Recognition of the Nup35 RRM domain by a nanobody

The target was the RRM domain of Nup35, a nuclear pore protein from Drosophila melanogaster. The site considered here comprised a helix and the neighbouring loop and strand.

Target sequence: RLSDFWVTIFGFPPGAGSMVLQHFTVCGTIVDVVHAPQNGNWMYVRYSSRIESDKALNYNEKIIAGNVMVGVSRCTDRSVID

Starting nanobody: EVQVVESGGGLVQPGGSLRLSCAASGFTFPSDRRAIGWYRQAPGNQHERVAIISGYGSTNYPDSVKGRFTISRDNAKNTGYLQMNSLKSEDTAVYYCATILFDSSASYYIYWGQGTQVTVSS

This is the structural model for those sequences.
Amino acid sequence: RLSDFWVTIFGFPPGAGSMVLQHFTVCGTIVDVVHAPQNGNWMYVRYSSRIESDKALNYNEKIIAGNVMVGVSRCTDRSVID
Amino acid sequence: EVQVVESGGGLVQPGGSLRLSCAASGFTFPSDRRAIGWYRQAPGNQHERVAIISGYGSTNYPDSVKGRFTISRDNAKNTGYLQMNSLKSEDTAVYYCATILFDSSASYYIYWGQGTQVTVSS
Repeated sequence: RLSDFWVTIFGFPPGAGSMVLQHFTVCGTIVDVVHAPQNGNWMYVRYSSRIESDKALNYNEKIIAGNVMVGVSRCTDRSVID
Repeated sequence: EVQVVESGGGLVQPGGSLRLSCAASGFTFPSDRRAIGWYRQAPGNQHERVAIISGYGSTNYPDSVKGRFTISRDNAKNTGYLQMNSLKSEDTAVYYCATILFDSSASYYIYWGQGTQVTVSS
């Protein structure tokens, strides 16, 4: 169940993380965020519901803020999902 | 200290309109680091977000209010607005404004107002 609430958001350039997090907060209520080490180009985001995480998945291969393409997938990292 | 104050609630007949305001202060975040959200709660129900606007102007609404509610913001006044049209009895709730401040790529803070009552009743 909690695995369904987690998404991986990736592919954004350095410096775009704040804008990316803000965009995905628009999709739903974010209750946890795990960032890539060493300013990597990914983050894990947990929403408060599956409906909200499903909405986030719709942004896979979409351009946000006019010029940033992102990937969005279900998170499969067992260390995060428990 | 961050303060969030809602206004504009009241009693209205079905089909009517109300405009809610959300005044926020006590922070120095640039406008592109701030999102504004409106949430509502009726007795016995969980909170439902009914509108959000990002610092970049993107918006989102649930299907229950889409086409009837419009969020906007005036960044010079640190004020958000919720225009509610074609109101229905099921829109009756306490409406809460949230000011969401994005500190970094890793964190954000949510500051809530005290709520304003909207009652839609014939």

Residues are numbered sequentially along each chain, not by an antibody scheme. All structures and binding changes came from computational prediction, and none was measured. The starting nanobody, the first parent sequence, could not be placed reliably on the target.

The first mutant, T to F at position 59 in CDR2 with F to D at 102 in CDR3, was predicted to be a worse binder. Neither it nor its parent had a dependable pose, so contacts could not explain the decline.

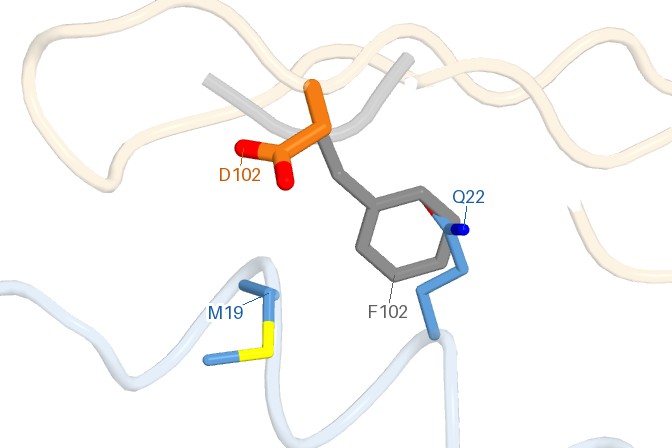
F to D at 102 near target M19 and Q22, with the parent overlaid on the mutant pose (old side chain gray, new orange, target blue). In every panel, a dashed line is a polar contact in that particular model; a bond that most other predictions lack is treated as absent in the text.

With R to S at position 33 in CDR1 and S to N at 54 in CDR2, the nanobody was expected to bind more tightly. A defined pose emerged, in which N54 lay against target V26 and S33 grazed target Q22. Neither mutation could be credited alone, and both entered the parent sequence.

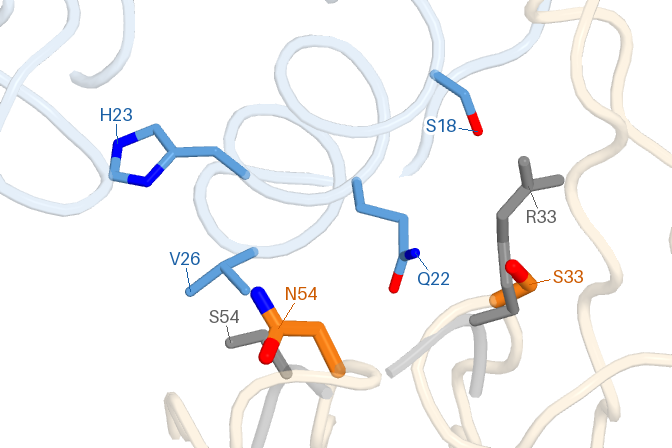
S to N at 54 and R to S at 33, with target S18, Q22, H23 and V26.

For the mutant combining G to N at position 55, D to Q at 103, A to Q at 106 and Y to V at 108, predicted affinity fell sharply. In the parent, the backbones of G55 in CDR2 and of D103 and A106 in CDR3 had hydrogen-bonded to target S18, Q22 or H35, while Y108 covered target L21, I30 and V33. The mutant had no reliable pose, and the cause could not be isolated.

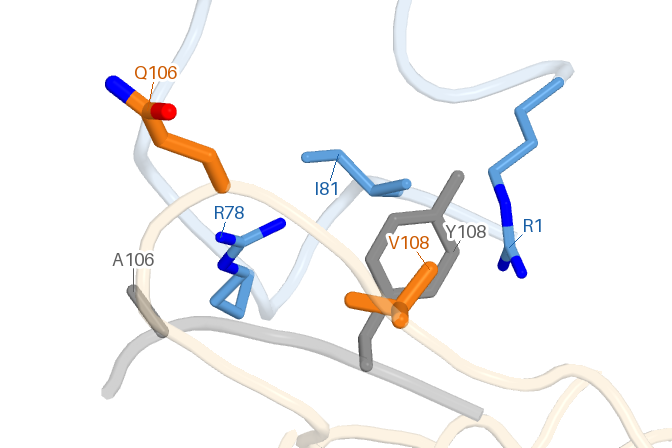
Y to V at 108 and A to Q at 106, parent overlaid on the mutant pose, with target R1, R78 and I81.

S to T at position 107 was dropped, its computed binding being far weaker. The serine had only brushed target H35, yet one added methyl group left the pose uncertain. So slight a contact did not explain this; branching near the backbone may have disturbed CDR3.

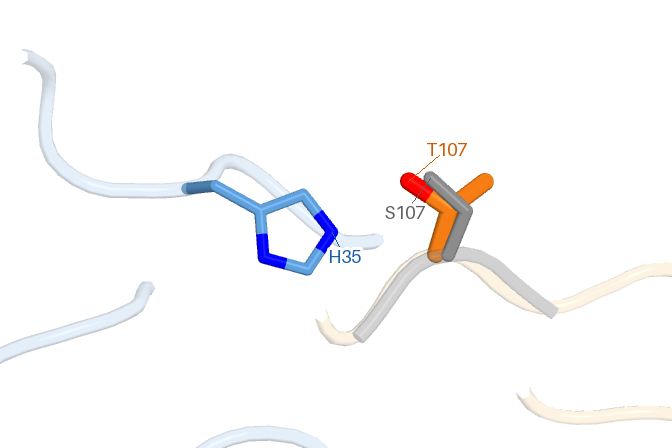
S to T at 107 beside target H35.

S to L at position 107 with Y to F at 108 gave a much poorer predicted binder. Y108 had hydrogen-bonded to the backbone of target I30, and phenylalanine lacks the hydroxyl for that bond. This may have helped unsettle the pose, although the leucine could equally have been responsible.

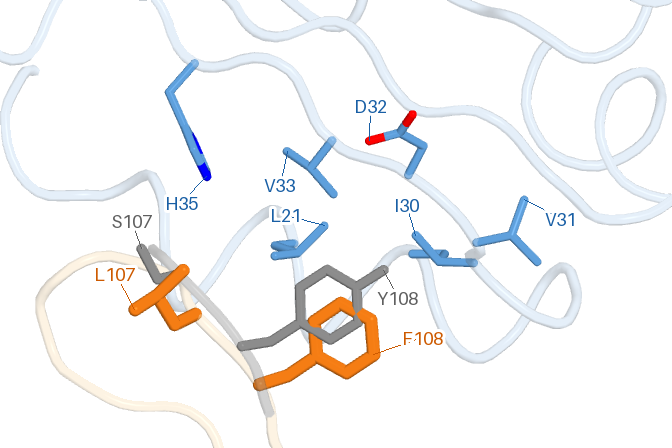
Y to F at 108 and S to L at 107, with target L21, I30, V33 and H35.

With D to S at position 32, I to T at 36, S to N at 107 and Y to M at 108, modelled binding tightened. In CDR1, S32 kept a backbone hydrogen bond to target Q22, and position 36 still made no steady contact. N107 skimmed target H35 as serine had. M108 rested on target I30 alone, without the tyrosine's hydrogen bond, which was therefore dispensable here. The contacts did not account for the gain, but all four mutations were carried forward.

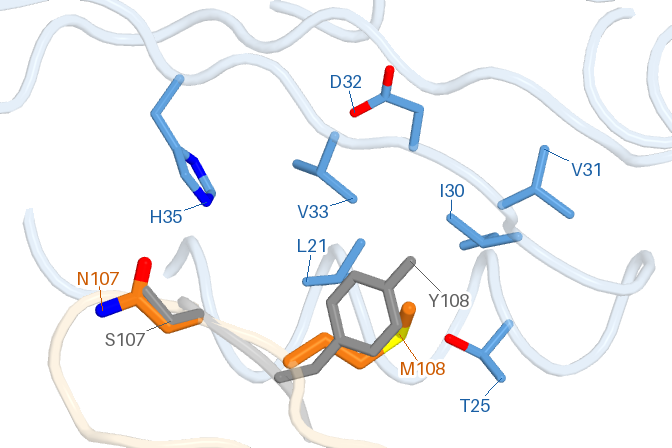
Y to M at 108 and S to N at 107, with target L21, T25, I30, V33 and H35.

For F to Y at position 29, T back to I at 36, N to D at 60 and N to R at 107 together, computed affinity declined steeply. Of the residues replaced, only N60 in CDR2 had made substantial contact, against target V26. The mutant could not be placed with confidence, leaving the cause open.

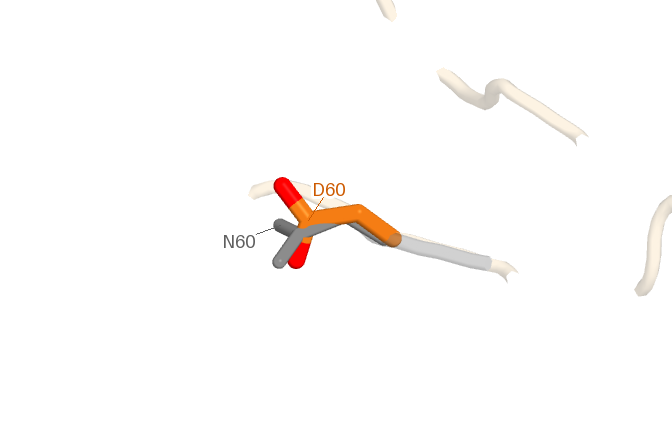
N to D at 60, parent overlaid on the mutant pose, with no target residue near enough to draw.

S to G at position 105 with N to Y at 107 brought no predicted gain or loss. G105 remained at the fringe of target H35, Y107 settled against that histidine, and binder I52 reached target T25. The added packing gave no net benefit, and the parent sequence stood.

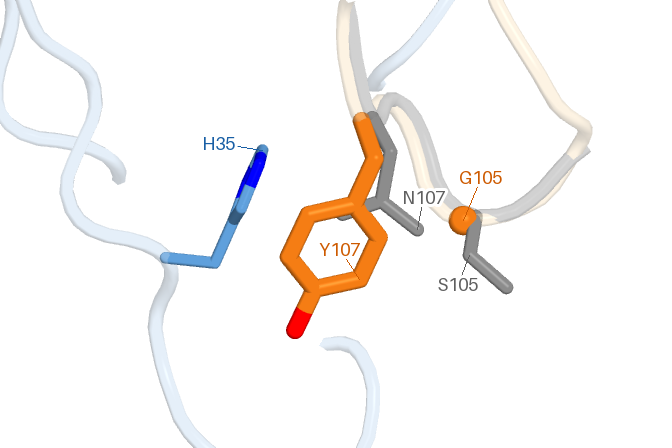
N to Y at 107 and S to G at 105 beside target H35.

Combining S to R at position 33, N to T at 54, N to D at 60 and S to G at 105 was also predicted to be about neutral. R33 grazed target S18 and Q22, T54 leaned on target Q22 instead of V26, and G105 stayed peripheral. D60 still met target V26 and added a salt bridge to target K55. Exposed salt bridges often barely repay the cost of shedding water, which may have applied here. None of these mutations was retained.

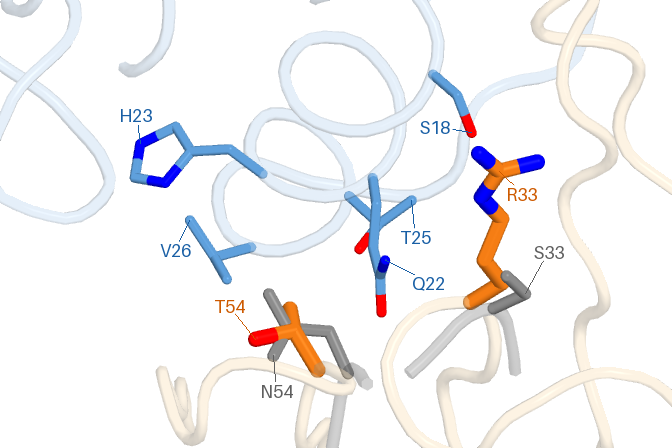
N to T at 54 and S to R at 33, with target S18, Q22, H23, T25 and V26.

With N to R at position 60 alone, binding was expected to be looser. Arginine lay against target V26 just as asparagine had, so the contacts gave no explanation. Its length, or its positive charge where aspartate had reached target K55, may have been unfavorable.

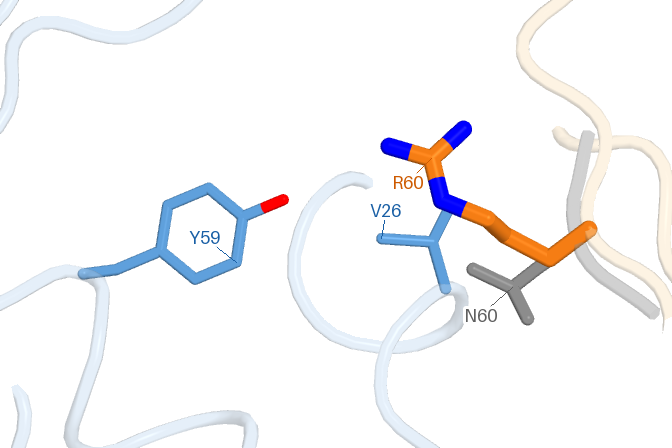
N to R at 60, with target V26 and Y59.

For G to H at position 55 with T to F at 59, modelled affinity dropped greatly. G55 had hydrogen-bonded through its backbone to target Q22, whereas T59 scarcely met target V26. A side chain at 55 may have crowded that close approach and cost the defined pose, but neither mutation was tested alone.

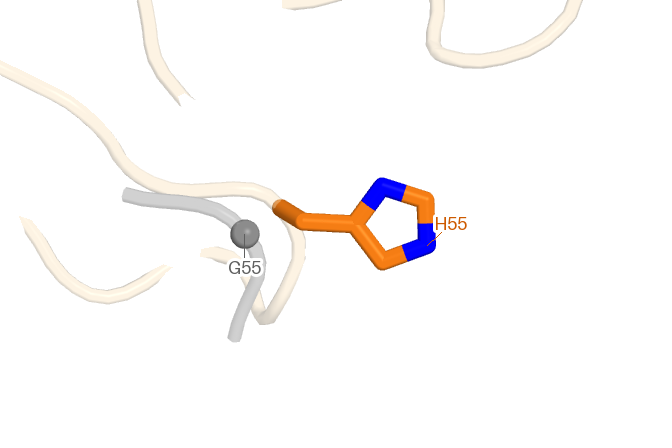
G to H at 55, parent overlaid on the mutant pose, with no target residue in drawing range.

The mutant with N to S at position 54, N to D at 60, F to W at 102 and N to D at 107 was discarded as a far weaker predicted binder. N54 and N60 had both contacted target V26, and F102 had lain across target L21, Q22 and T25. The larger indole may have fitted that surface poorly, although four mutations and an unreliable pose allowed no firm assignment.

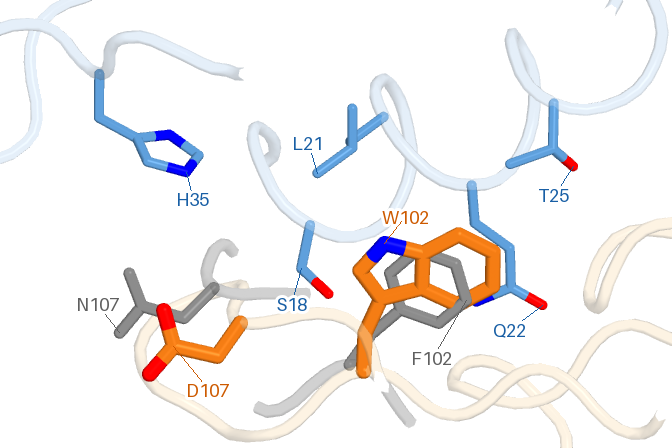
F to W at 102 and N to D at 107, with target S18, L21, Q22, T25 and H35.

A to G at position 106 was predicted to make a much worse binder. The backbone hydrogen bond to target H35 survived, but packing against target G17 and S18 disappeared. The alanine methyl group probably filled a small space against the helix, and may also have restrained the loop.

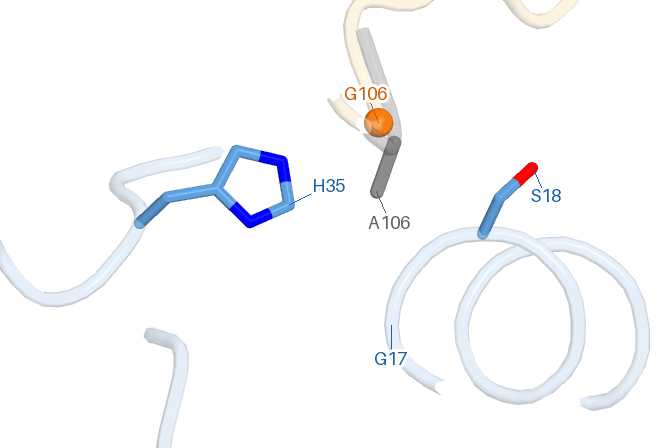
A to G at 106, with target G17, S18 and H35.

With I to H at position 52 in CDR2, computed binding was far looser. Isoleucine had made a nonpolar contact with target V26, and the mutant had no settled pose. A flat, polar imidazole was presumably a poor partner for the valine.

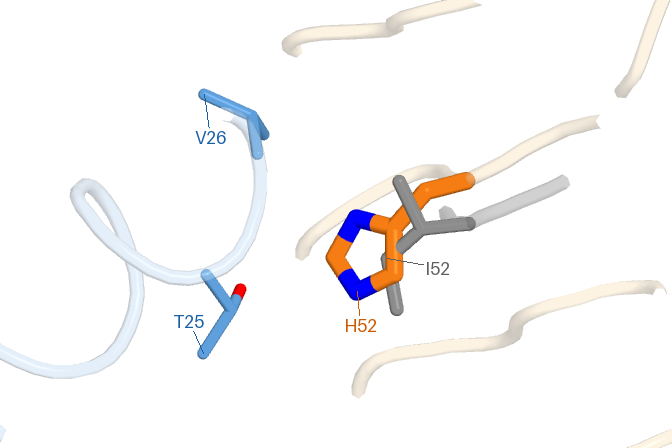
I to H at 52, with target T25 and V26.

For F to Y at position 29 in CDR1, predicted affinity improved. Neither ring touched the target steadily, but binder N60 gained a hydrogen bond to the backbone of target V26, suggesting an indirect effect on how the nanobody sat. The mutation, earlier part of a poor combination, joined the parent sequence.

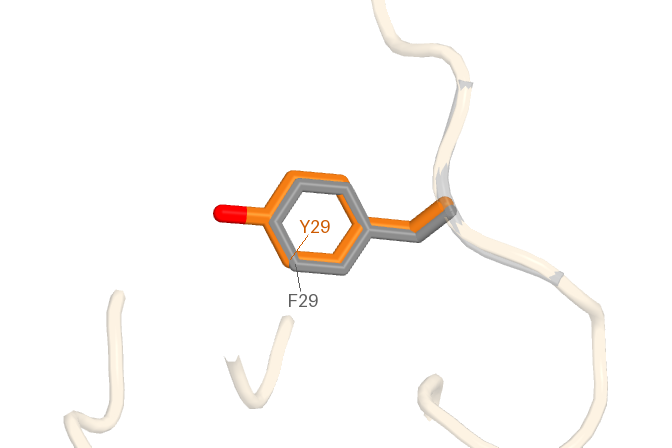
F to Y at 29, with no target residue close enough to show.

The mutant with S to R at position 33, Y to G at 56, A to G at 106 and M to F at 108 was rejected, with much weaker modelled binding. Its pose was undefined. It lacked both the alanine methyl group and the CDR2 ring that had covered target M19 and Q22, and it replaced the methionine on target I30. Only the alanine's loss had been shown to be costly by itself.

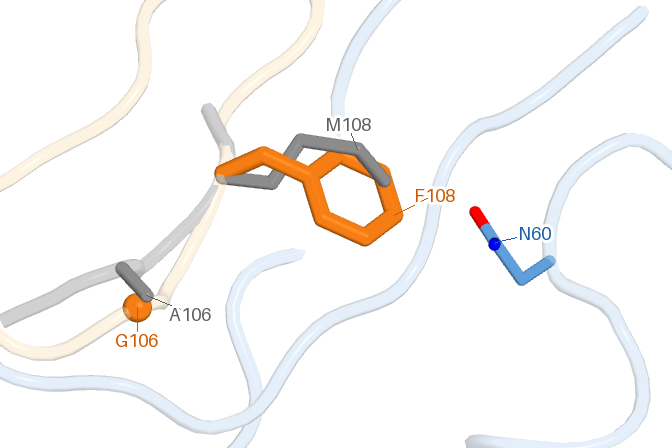
A to G at 106 and M to F at 108, parent overlaid on the mutant pose, with target N60.

A to G at position 106 with N to K at 107 was predicted to bind far worse. G106 again lost target G17 and S18, while K107 only brushed target H35. Binder N54 lost its hydrogen bond to the backbone of target Q22, and Y56 exchanged packing on target M19 and Q22 for a hydrogen bond to target H23. New contacts from binder R34 to target Q22 and binder I52 to target T25 evidently did not compensate.

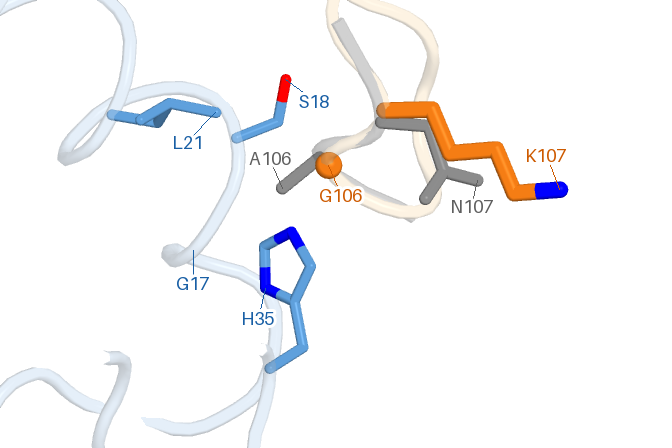
A to G at 106 and N to K at 107, with target G17, S18, L21 and H35.

The best design was thus the parent sequence carrying Y29, S32, S33, T36, N54, N107 and M108. It was predicted to bind far better than the start, with moderate confidence in its interface.

Final nanobody: EVQVVESGGGLVQPGGSLRLSCAASGFTYPSSSRATGWYRQAPGNQHERVAIINGYGSTNYPDSVKGRFTISRDNAKNTGYLQMNSLKSEDTAVYYCATILFDSSANMYIYWGQGTQVTVSS

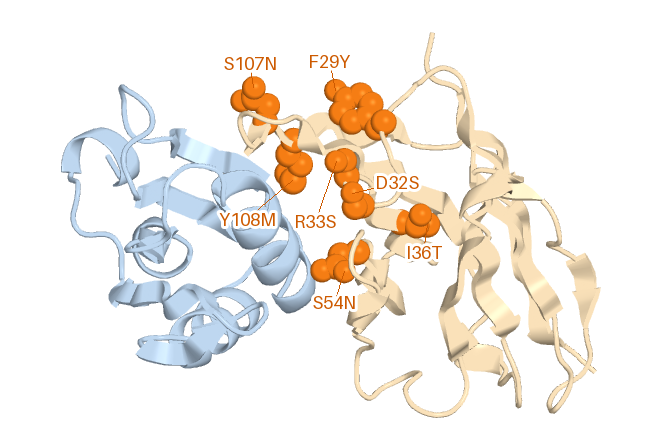
The final complex, with the target pale blue, the binder pale orange and side chains that differ from the start as orange spheres.

The predictions favored a binder that combined nonpolar packing along the target helix with hydrogen bonds around target Q22. In CDR3, this meant phenylalanine at 102 across target L21, Q22 and T25, alanine at 106 against target G17 and S18, and a hydrophobic side chain such as methionine at 108 on target I30. In CDR2, it meant aliphatic I52 and the neutral amides N54 and N60 near target V26, with aromatic Y56 over target M19 and Q22. Binder S32, N54 and G55 hydrogen-bonded to target Q22. In the framework, which was not probed at these positions, Y39 bonded to target T29 and R49 to the backbone of target T25, V26 and G28.

The clearest things to avoid, each disfavored as a single mutation, were glycine at 106, histidine at 52, threonine at 107 and, less severely, arginine at 60. Replacing G55, Y56 or F102 was disfavored too, but was tried only in combinations. Extra contacts did not guarantee better predicted binding, while tyrosine at 29, outside the interface, improved it.